User: The target is a rhodanese-like domain-containing protein from Flavobacterium.

Target sequence: MKNQILKTSLTAIAFLWAVAVFSQGQSANVLLDAFYSKIKTQKSPQIIDARGPDEFALNHIEGAVNFNTKSEDFEKRVAALDSTKPVFIYSIAAYRSGLLSTELSKRGFSEVYILEGGIANWIGGGNLFTVI

Starting minibinder: MELKFEFLRHRKLKDGFIEFTFKEVNSGMVFSIVAKGKKLHVRILSKPKQSKEEILIFIYNQKQIKKALRKEQKKIQ

Predicted structure:
């Protein structure tokens, strides 16, 4: 018995389950192409550099603001964000971005995206960055 | 580690700014710079295969990038 319809249904259920699991959180790690594409849909994208201030001062993604969970003005910076719009977070790796993403999700942010591979992926993809 | 830059070209953009293009000799990485006020807008145009570490070295050595740019800017004044 060739259960091609059953195999397709089980595969579709597994796919929907995987999508549902990823969609249950208010944040997601995304690859560079998705990160860039989502930013381009925004008139005023909310881009956060979760690195330290010295790292940000050397270079950053154009339009990014700098803060993380250790920033003295963290609560003020979070209050300045629009929780109904996407937030795009990057760092060197995932740790500082993940900490910030967790705090934003707790505060009701609807969409939070973390750049997989951090700023090196952004720059290596030929995307514009700023040097101060 | 010291980066080494070879100047390739410059061109005037539609908005009147000047784009300078360089190659980092050791990595072969090609990049462009447009200076707008105090900010340098940089884009990598071509990179070698083992690029993550080289990109990190590049982005943390901004003084050398600025020095290379200043040298070429003086030539066109």
């Amino acid at each position: 018995m060739k259960n091609q319809i059953l195999k397709t249904s089980l595969t579709a259920i597994a796919f929907l389950w995987a999508v549902a699991v990823f969609s249950q959180g208010q944040s997601a790690n995304v690859l560079l192409d998705a990160f860039y594409s989502k930013i381009k849909t925004q008139k005023s994208p909310q881009i956060i550099d979760a690195r330290g201030p010295d790292e940000f001062a050397l270079n950053h993604i154009e339009g990014a603001v700098n803060f993380n969970t250790k920033s003295e003005d963290f609560e003020k910076r979070v209050a300045a964000l629009d929780s109904t719009k996407p937030v795009f977070i990057y760092s060197i790796a995932a740790y500082r971005s993940g900490l910030l993403s967790t705090e934003l999700s707790k505060r009701g942010f609807s969409e939070v995206y973390i750049l997989e591979g951090g700023i090196a992926n952004w720059i290596g993809g030929g995307n514009l960055f700023t040097v101060i | 580690m010291e980066l080494k830059f070879e100047f390739l070209r410059h061109r005037k953009l539609k908005d009147g700014f000047i784009e300078f293009t360089f190659k980092e000799v050791n990595s072969g990485m090609v990049f462009s710079i447009v200076a707008k006020g105090k900010k340098l807008h940089v884009r990598i145009l071509s990179k070698p295969k083992q690029s993550k570490e080289e990109i990190l070295i590049f982005i943390y050595n901004q003084k050398q990038i600025k020095k290379a740019l200043r040298k070429e800017q003086k030539k066109i004044q």

All structures and effects here come from computation, with none measured by experiment.

What does threonine in place of Leu40, in the binder's fourth strand, do?

Advisor: Leu40 has no known partners, because the starting design, our template, cannot be placed reliably on the target. The variant ranks worse. Its placement is also uncertain, so no contact explains the drop.

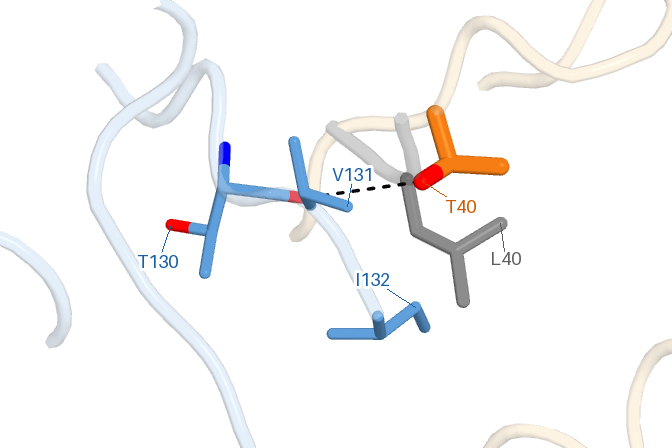
Threonine replacing Leu40 near target Thr130, Val131 and Ile132, old binder overlaid on the new pose, with the old side chain gray, the new orange and target residues blue. Here and below, any dashes link polar atoms that lie close in one sampled model; a bond that most other predictions lack is treated as absent in the text.

User: What about methionine in place of His41 in that strand, with tryptophan in place of Lys66 in the second helix?

Advisor: Neither original residue has an established contact. The predicted effect is negative. The pose stays unresolved, and the two mutations cannot be judged separately.

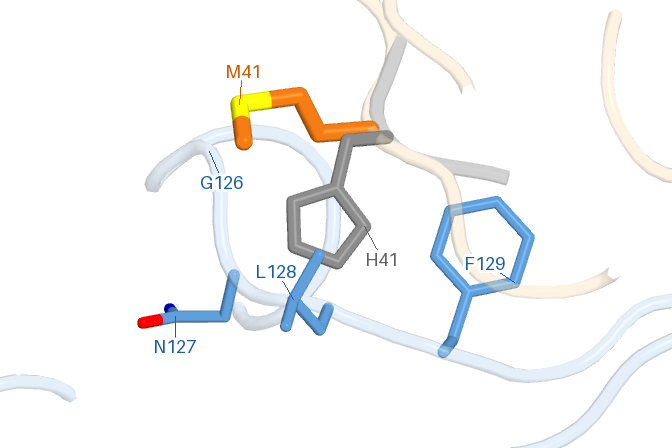
Methionine replacing His41, old binder overlaid, with target Gly126, Asn127, Leu128 and Phe129.

User: And serine in place of Arg43?

Advisor: This removes a long, positive side chain, with no known partner, from the fourth strand. Predicted binding is weaker, and there is still no dependable interface to explain it.

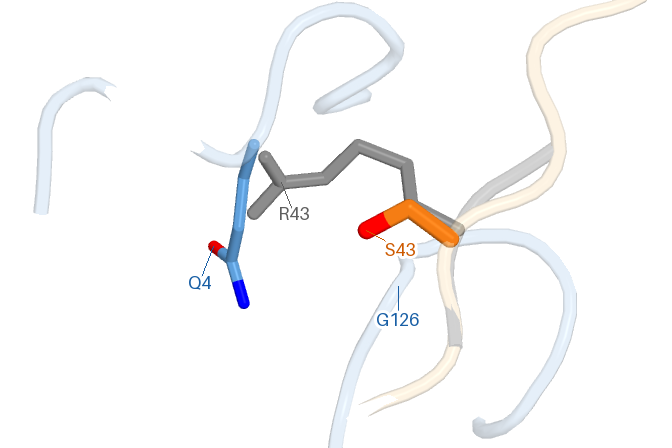
Serine replacing Arg43, old binder overlaid, with target Gln4 and Gly126.

User: How does tyrosine in place of Lys39 fare?

Advisor: What Lys39 touches from the same strand is unknown. The variant scores below the template. Trading its charge for an aromatic ring leaves the docking unsettled.

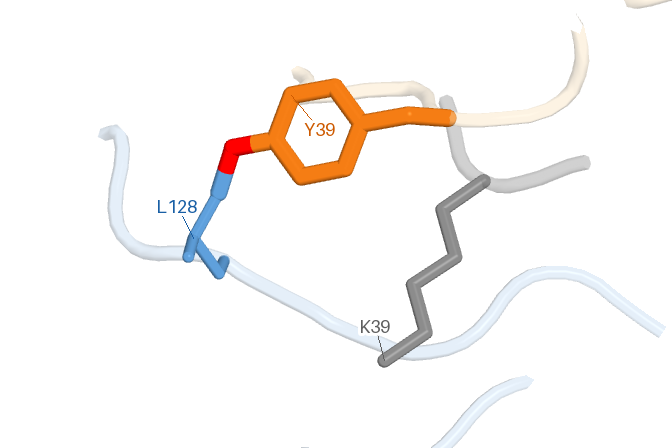
Tyrosine replacing Lys39, old binder overlaid, with target Leu128.

User: What happens with alanine in place of Ile44?

Advisor: Ile44, further along the strand, has no assigned contact either. By the model, this variant is less likely to bind. Alanine offers less hydrophobic surface, but without a trustworthy pose the cause is unclear.

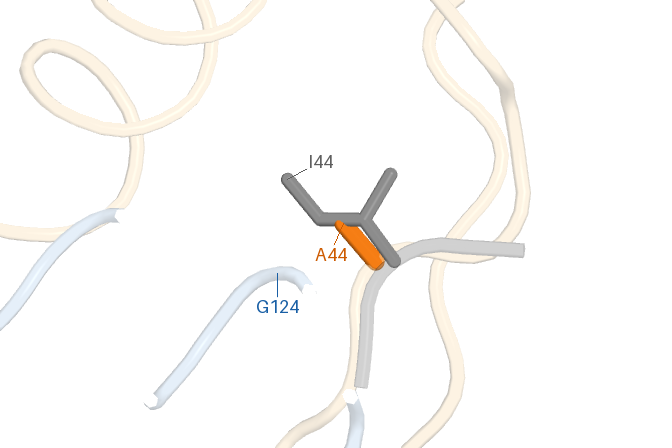
Alanine replacing Ile44, old binder overlaid, with target Gly124.

User: Next is leucine in place of Lys38, in a loop, with glutamine in place of Lys66.

Advisor: Neither lysine has a defined partner. The pair ranks worse. Two positive charges go at once and no clear pose emerges, so I cannot single out either mutation.

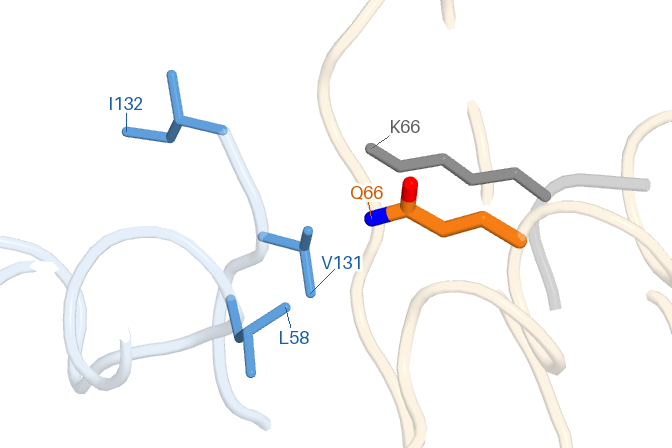
Glutamine replacing Lys66, with target Leu58, Val131 and Ile132.

User: What about arginine in place of both Lys47, in a loop, and Lys66?

Advisor: Their contacts are likewise undetermined. The predicted effect is about neutral, and the template stays. Both mutations preserve positive charge, which may be why little changes, though the placement remains doubtful.

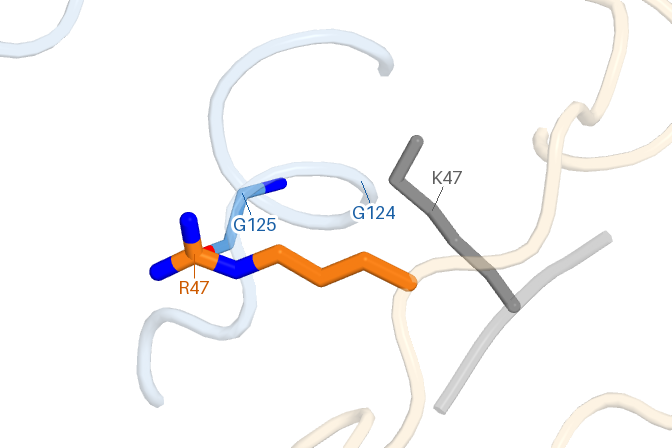
Arginine replacing Lys47, with target Gly124 and Gly125.

User: And glutamate in place of Lys39, with leucine in place of Phe58 in the first helix?

Advisor: I can assign partners to neither original residue. Predicted binding is weaker. A charge is reversed and a ring removed together, with no credible pose to show which matters.

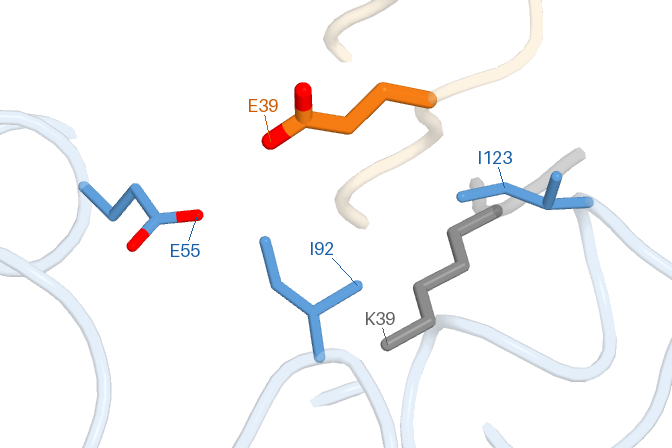
Glutamate replacing Lys39, old binder overlaid, with target Glu55, Ile92 and Ile123.

User: What does tyrosine in place of Val42 do?

Advisor: Val42 is a small, branched residue in the fourth strand, its contacts unknown. The variant scores below the template. The much larger side chain brings no definite docking, leaving the reason open.

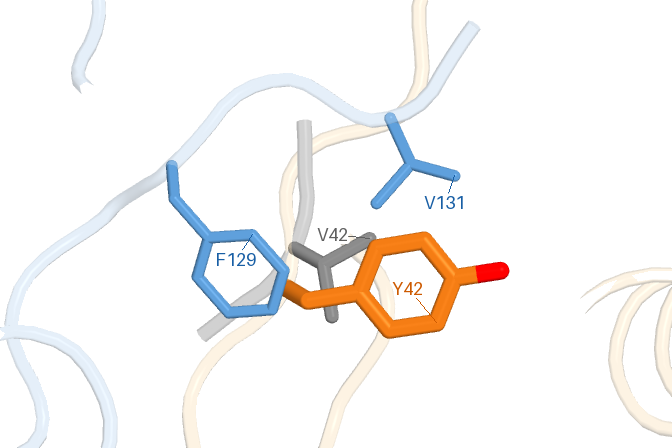
Tyrosine replacing Val42, with target Phe129 and Val131.

User: How about aspartate in place of Leu40?

Advisor: Leu40 still has no identifiable partner. The predicted effect is negative, and the pose remains uncertain. Both threonine and aspartate lose to leucine, suggesting that this position prefers a larger hydrophobic side chain.

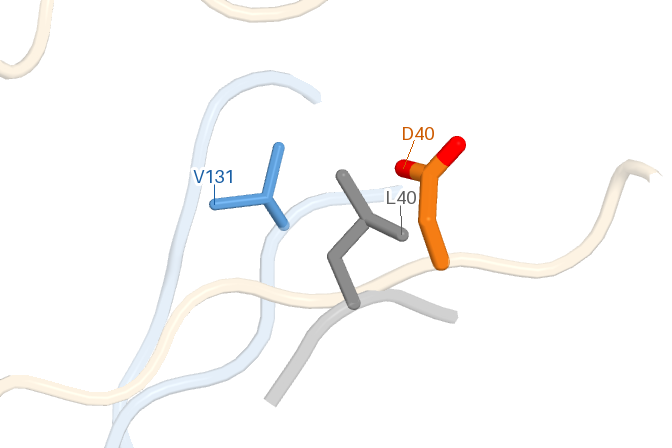
Aspartate replacing Leu40, with target Val131.

User: And glutamate in place of Lys39 on its own?

Advisor: The lysine's partners remain unknown. This ranks worse, again without a reliable pose, so the charge reversal is unfavorable even with Phe58 intact. Since tyrosine also does worse here, the positive charge may be useful.

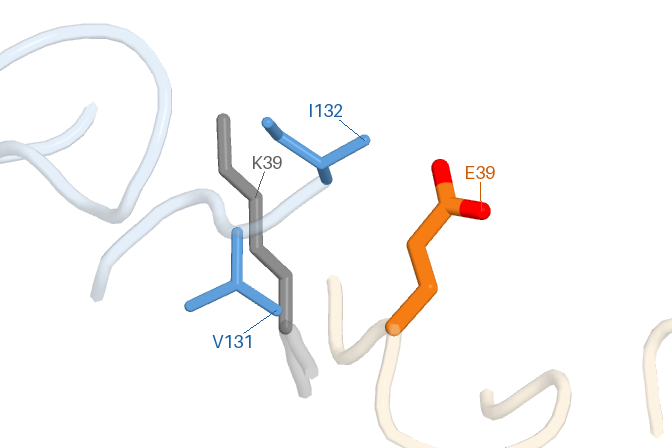
Glutamate alone replacing Lys39, old binder overlaid, with target Val131 and Ile132.

User: What happens with methionine in place of Ile59?

Advisor: Ile59 sits in the first helix, with no established contact. Predicted binding is stronger, and this variant becomes the template. A credible pose now appears: the backbone of binder Met59 hydrogen-bonds to target Asn59, while the residue rests against target Ile119 and Ile123. Flexible, unbranched methionine probably fits this hydrophobic helical surface more easily than isoleucine.

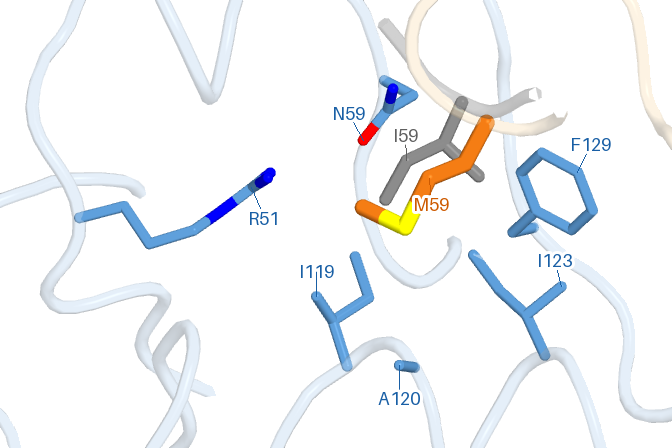
Methionine replacing Ile59, with target Arg51, Asn59, Ile119, Ala120, Ile123 and Phe129.

User: What about glutamine in place of Val42?

Advisor: In the new template, Val42 makes a backbone-to-backbone hydrogen bond with target Phe129 and touches both that residue and target Val131. The variant ranks far better and takes over as template.

Gln42 keeps both interactions with Phe129 but leaves Val131. Binder His41 gains a hydrogen bond to target Thr130, and Met59 shifts from target Ile119 to Ala120. Binder Leu40 and Leu56 stop resting against target Val131 and Ala120, respectively. Glutamine may let the paired strands settle more comfortably, though these contacts do not fully explain so large a gain.

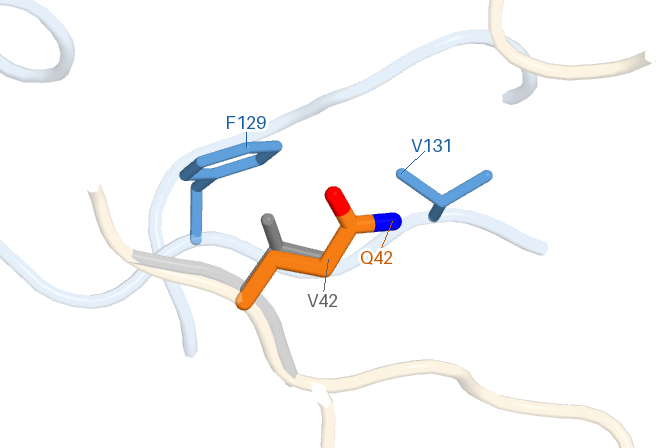
Glutamine replacing Val42, with target Phe129 and Val131.

User: Next is glutamate in place of Ile44, with leucine in place of Met59.

Advisor: Ile44 leans on target Ile123. Met59 touches target Ala120 and Ile123, and its backbone bonds to target Asn59. The predicted effect is strongly negative, and the binder loses its defined placement. A charge beside hydrophobic Ile123 is plausibly costly, but branched leucine could also fit poorly.

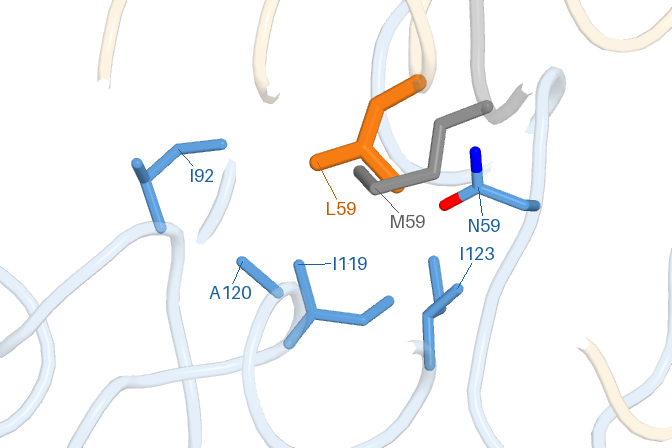
Leucine replacing Met59, with target Asn59, Ile92, Ile119, Ala120 and Ile123.

User: How do serine in place of Leu40 and leucine in place of Tyr60 fare together?

Advisor: Leu40 pairs its backbone with that of target Val131, and Tyr60, in the first helix, lies against target Leu58. The variant scores far below the template, and its pose becomes unreliable. Serine could make the same backbone bond but might support the strand less well, while leucine lacks tyrosine's broad ring. Either could be responsible.

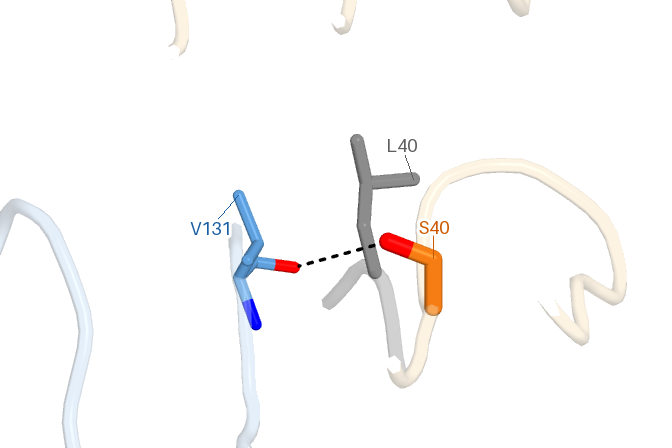
Serine replacing Leu40, with target Val131.

User: And arginine in place of Tyr60 alone?

Advisor: Tyr60 supplies that contact with target Leu58. By the model, the variant is much less likely to bind, and no dependable pose survives. This isolates position 60 as important, probably because an aromatic ring covers the target's leucine better than a flexible, charged chain.

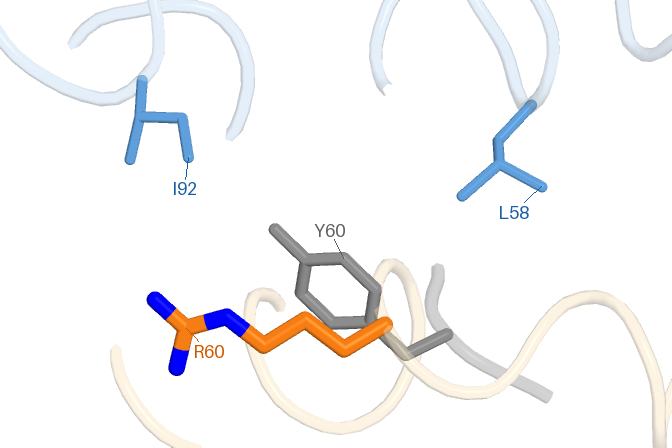
Arginine replacing Tyr60, with target Leu58 and Ile92.

User: What does proline in place of Lys66 do?

Advisor: Lys66 hydrogen-bonds to the backbone of target Ile132. Predicted binding is far weaker.

Pro66 makes no lasting contact, and the binder shifts. Its Leu40 loses the backbone bond to target Val131, while Lys39 and His41 lose their respective contact and hydrogen bond with target Thr130. Binder Pro48 and Leu56 now touch target Gly124 and Ala120, respectively, and Lys52 bonds to the backbone of target Gly117, but these gains do not compensate. Proline cannot donate a hydrogen bond and probably distorts the second helix too.

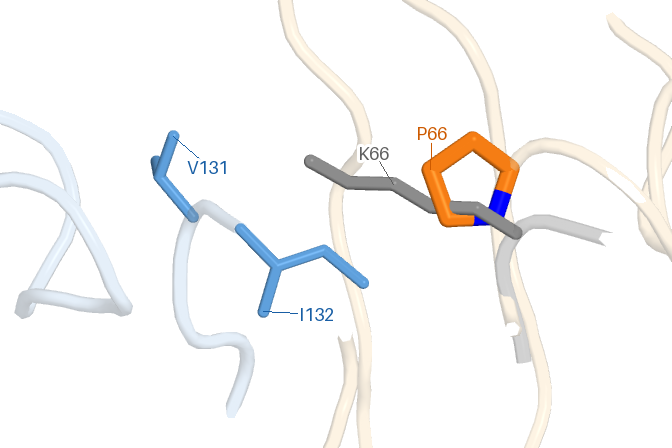
Proline replacing Lys66, with target Val131 and Ile132.

User: What about tyrosine in place of Gln42, with lysine in place of Tyr60?

Advisor: Gln42 touches target Phe129 and pairs with its backbone, while Tyr60 meets target Leu58. The combination ranks far worse and cannot be placed with confidence. Both mutations are suspect, since tyrosine at 42 and a positive charge at 60 have each been unfavorable alone.

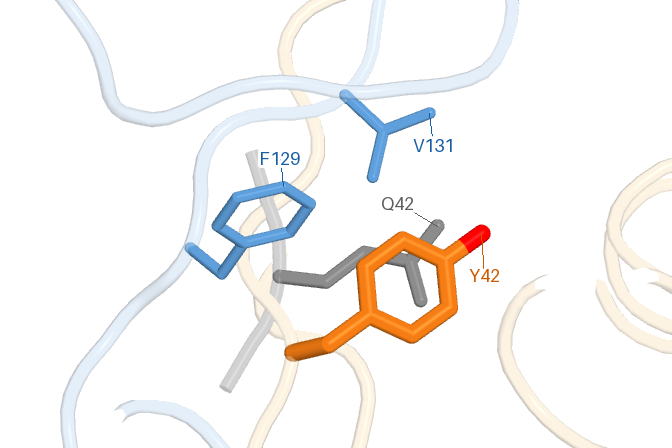
Tyrosine replacing Gln42, with target Phe129 and Val131.

User: And isoleucine in place of Met29, with histidine in place of Gln50?

Advisor: Neither Met29, in the third strand, nor Gln50, in a loop, consistently touches the target. The predicted effect is positive, making this the template. The new residues have no persistent target contact either. They might steady the binder's own fold, but the interface offers no explanation, and neither can take the credit alone.

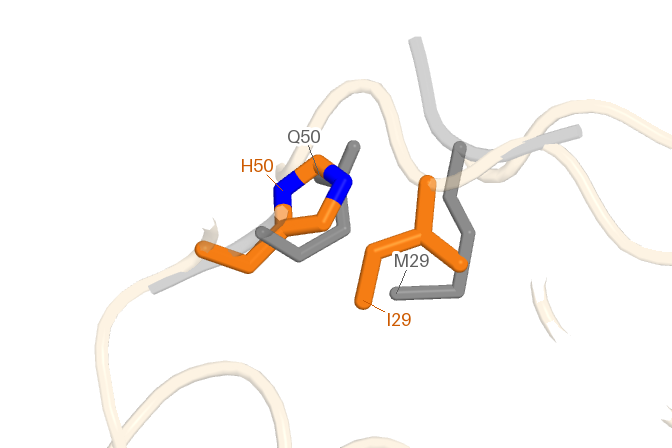
Histidine replacing Gln50 and isoleucine replacing Met29, with no target residue close enough to draw.

User: Which design is best overall, and what does this target want?

Advisor: The best carries Ile29, Gln42, His50 and Met59. It ranks far better than the start, with a confidently predicted interface.

Final sequence: MELKFEFLRHRKLKDGFIEFTFKEVNSGIVFSIVAKGKKLHQRILSKPKHSKEEILIFMYNQKQIKKALRKEQKKIQ

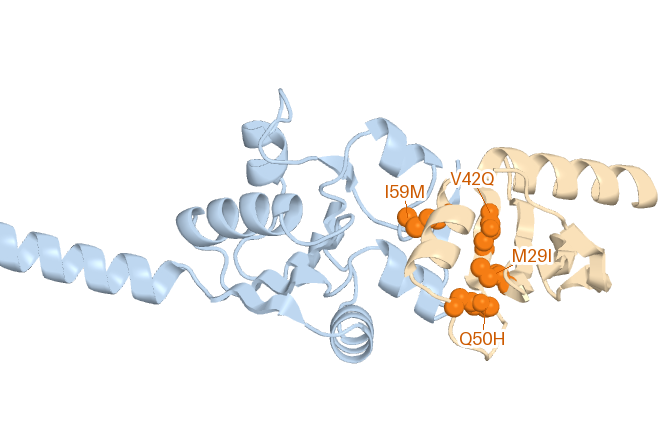
The whole final complex, target pale blue and binder pale orange, with side chains that differ from the start as orange spheres.

The predictions favor a binder strand paired with the target's terminal strand, through backbone bonds from Leu40 to target Val131 and from Gln42 to target Phe129. Side chains still matter there: leucine is preferred at 40, and glutamine over valine or tyrosine at 42. Binder Lys39 and His41 meet target Thr130, the histidine with a hydrogen bond, and Arg43 lies against target Leu128.

They also favor hydrophobic cover for target Ile123, supplied by binder Ile44, Ile55, Phe58 and especially the flexible Met59, whose backbone bonds to target Asn59. An aromatic Tyr60 suits target Leu58 and Ile92. In the second helix, Gln62 touches target Leu58 and Val131, and Lys66 provides a hydrogen-bond donor for the backbone of target Ile132.

The predictions argue against small polar residues at binder position 40, glutamate or tyrosine at 39, shortening 43 or 44, positive charge at 60 and proline at 66.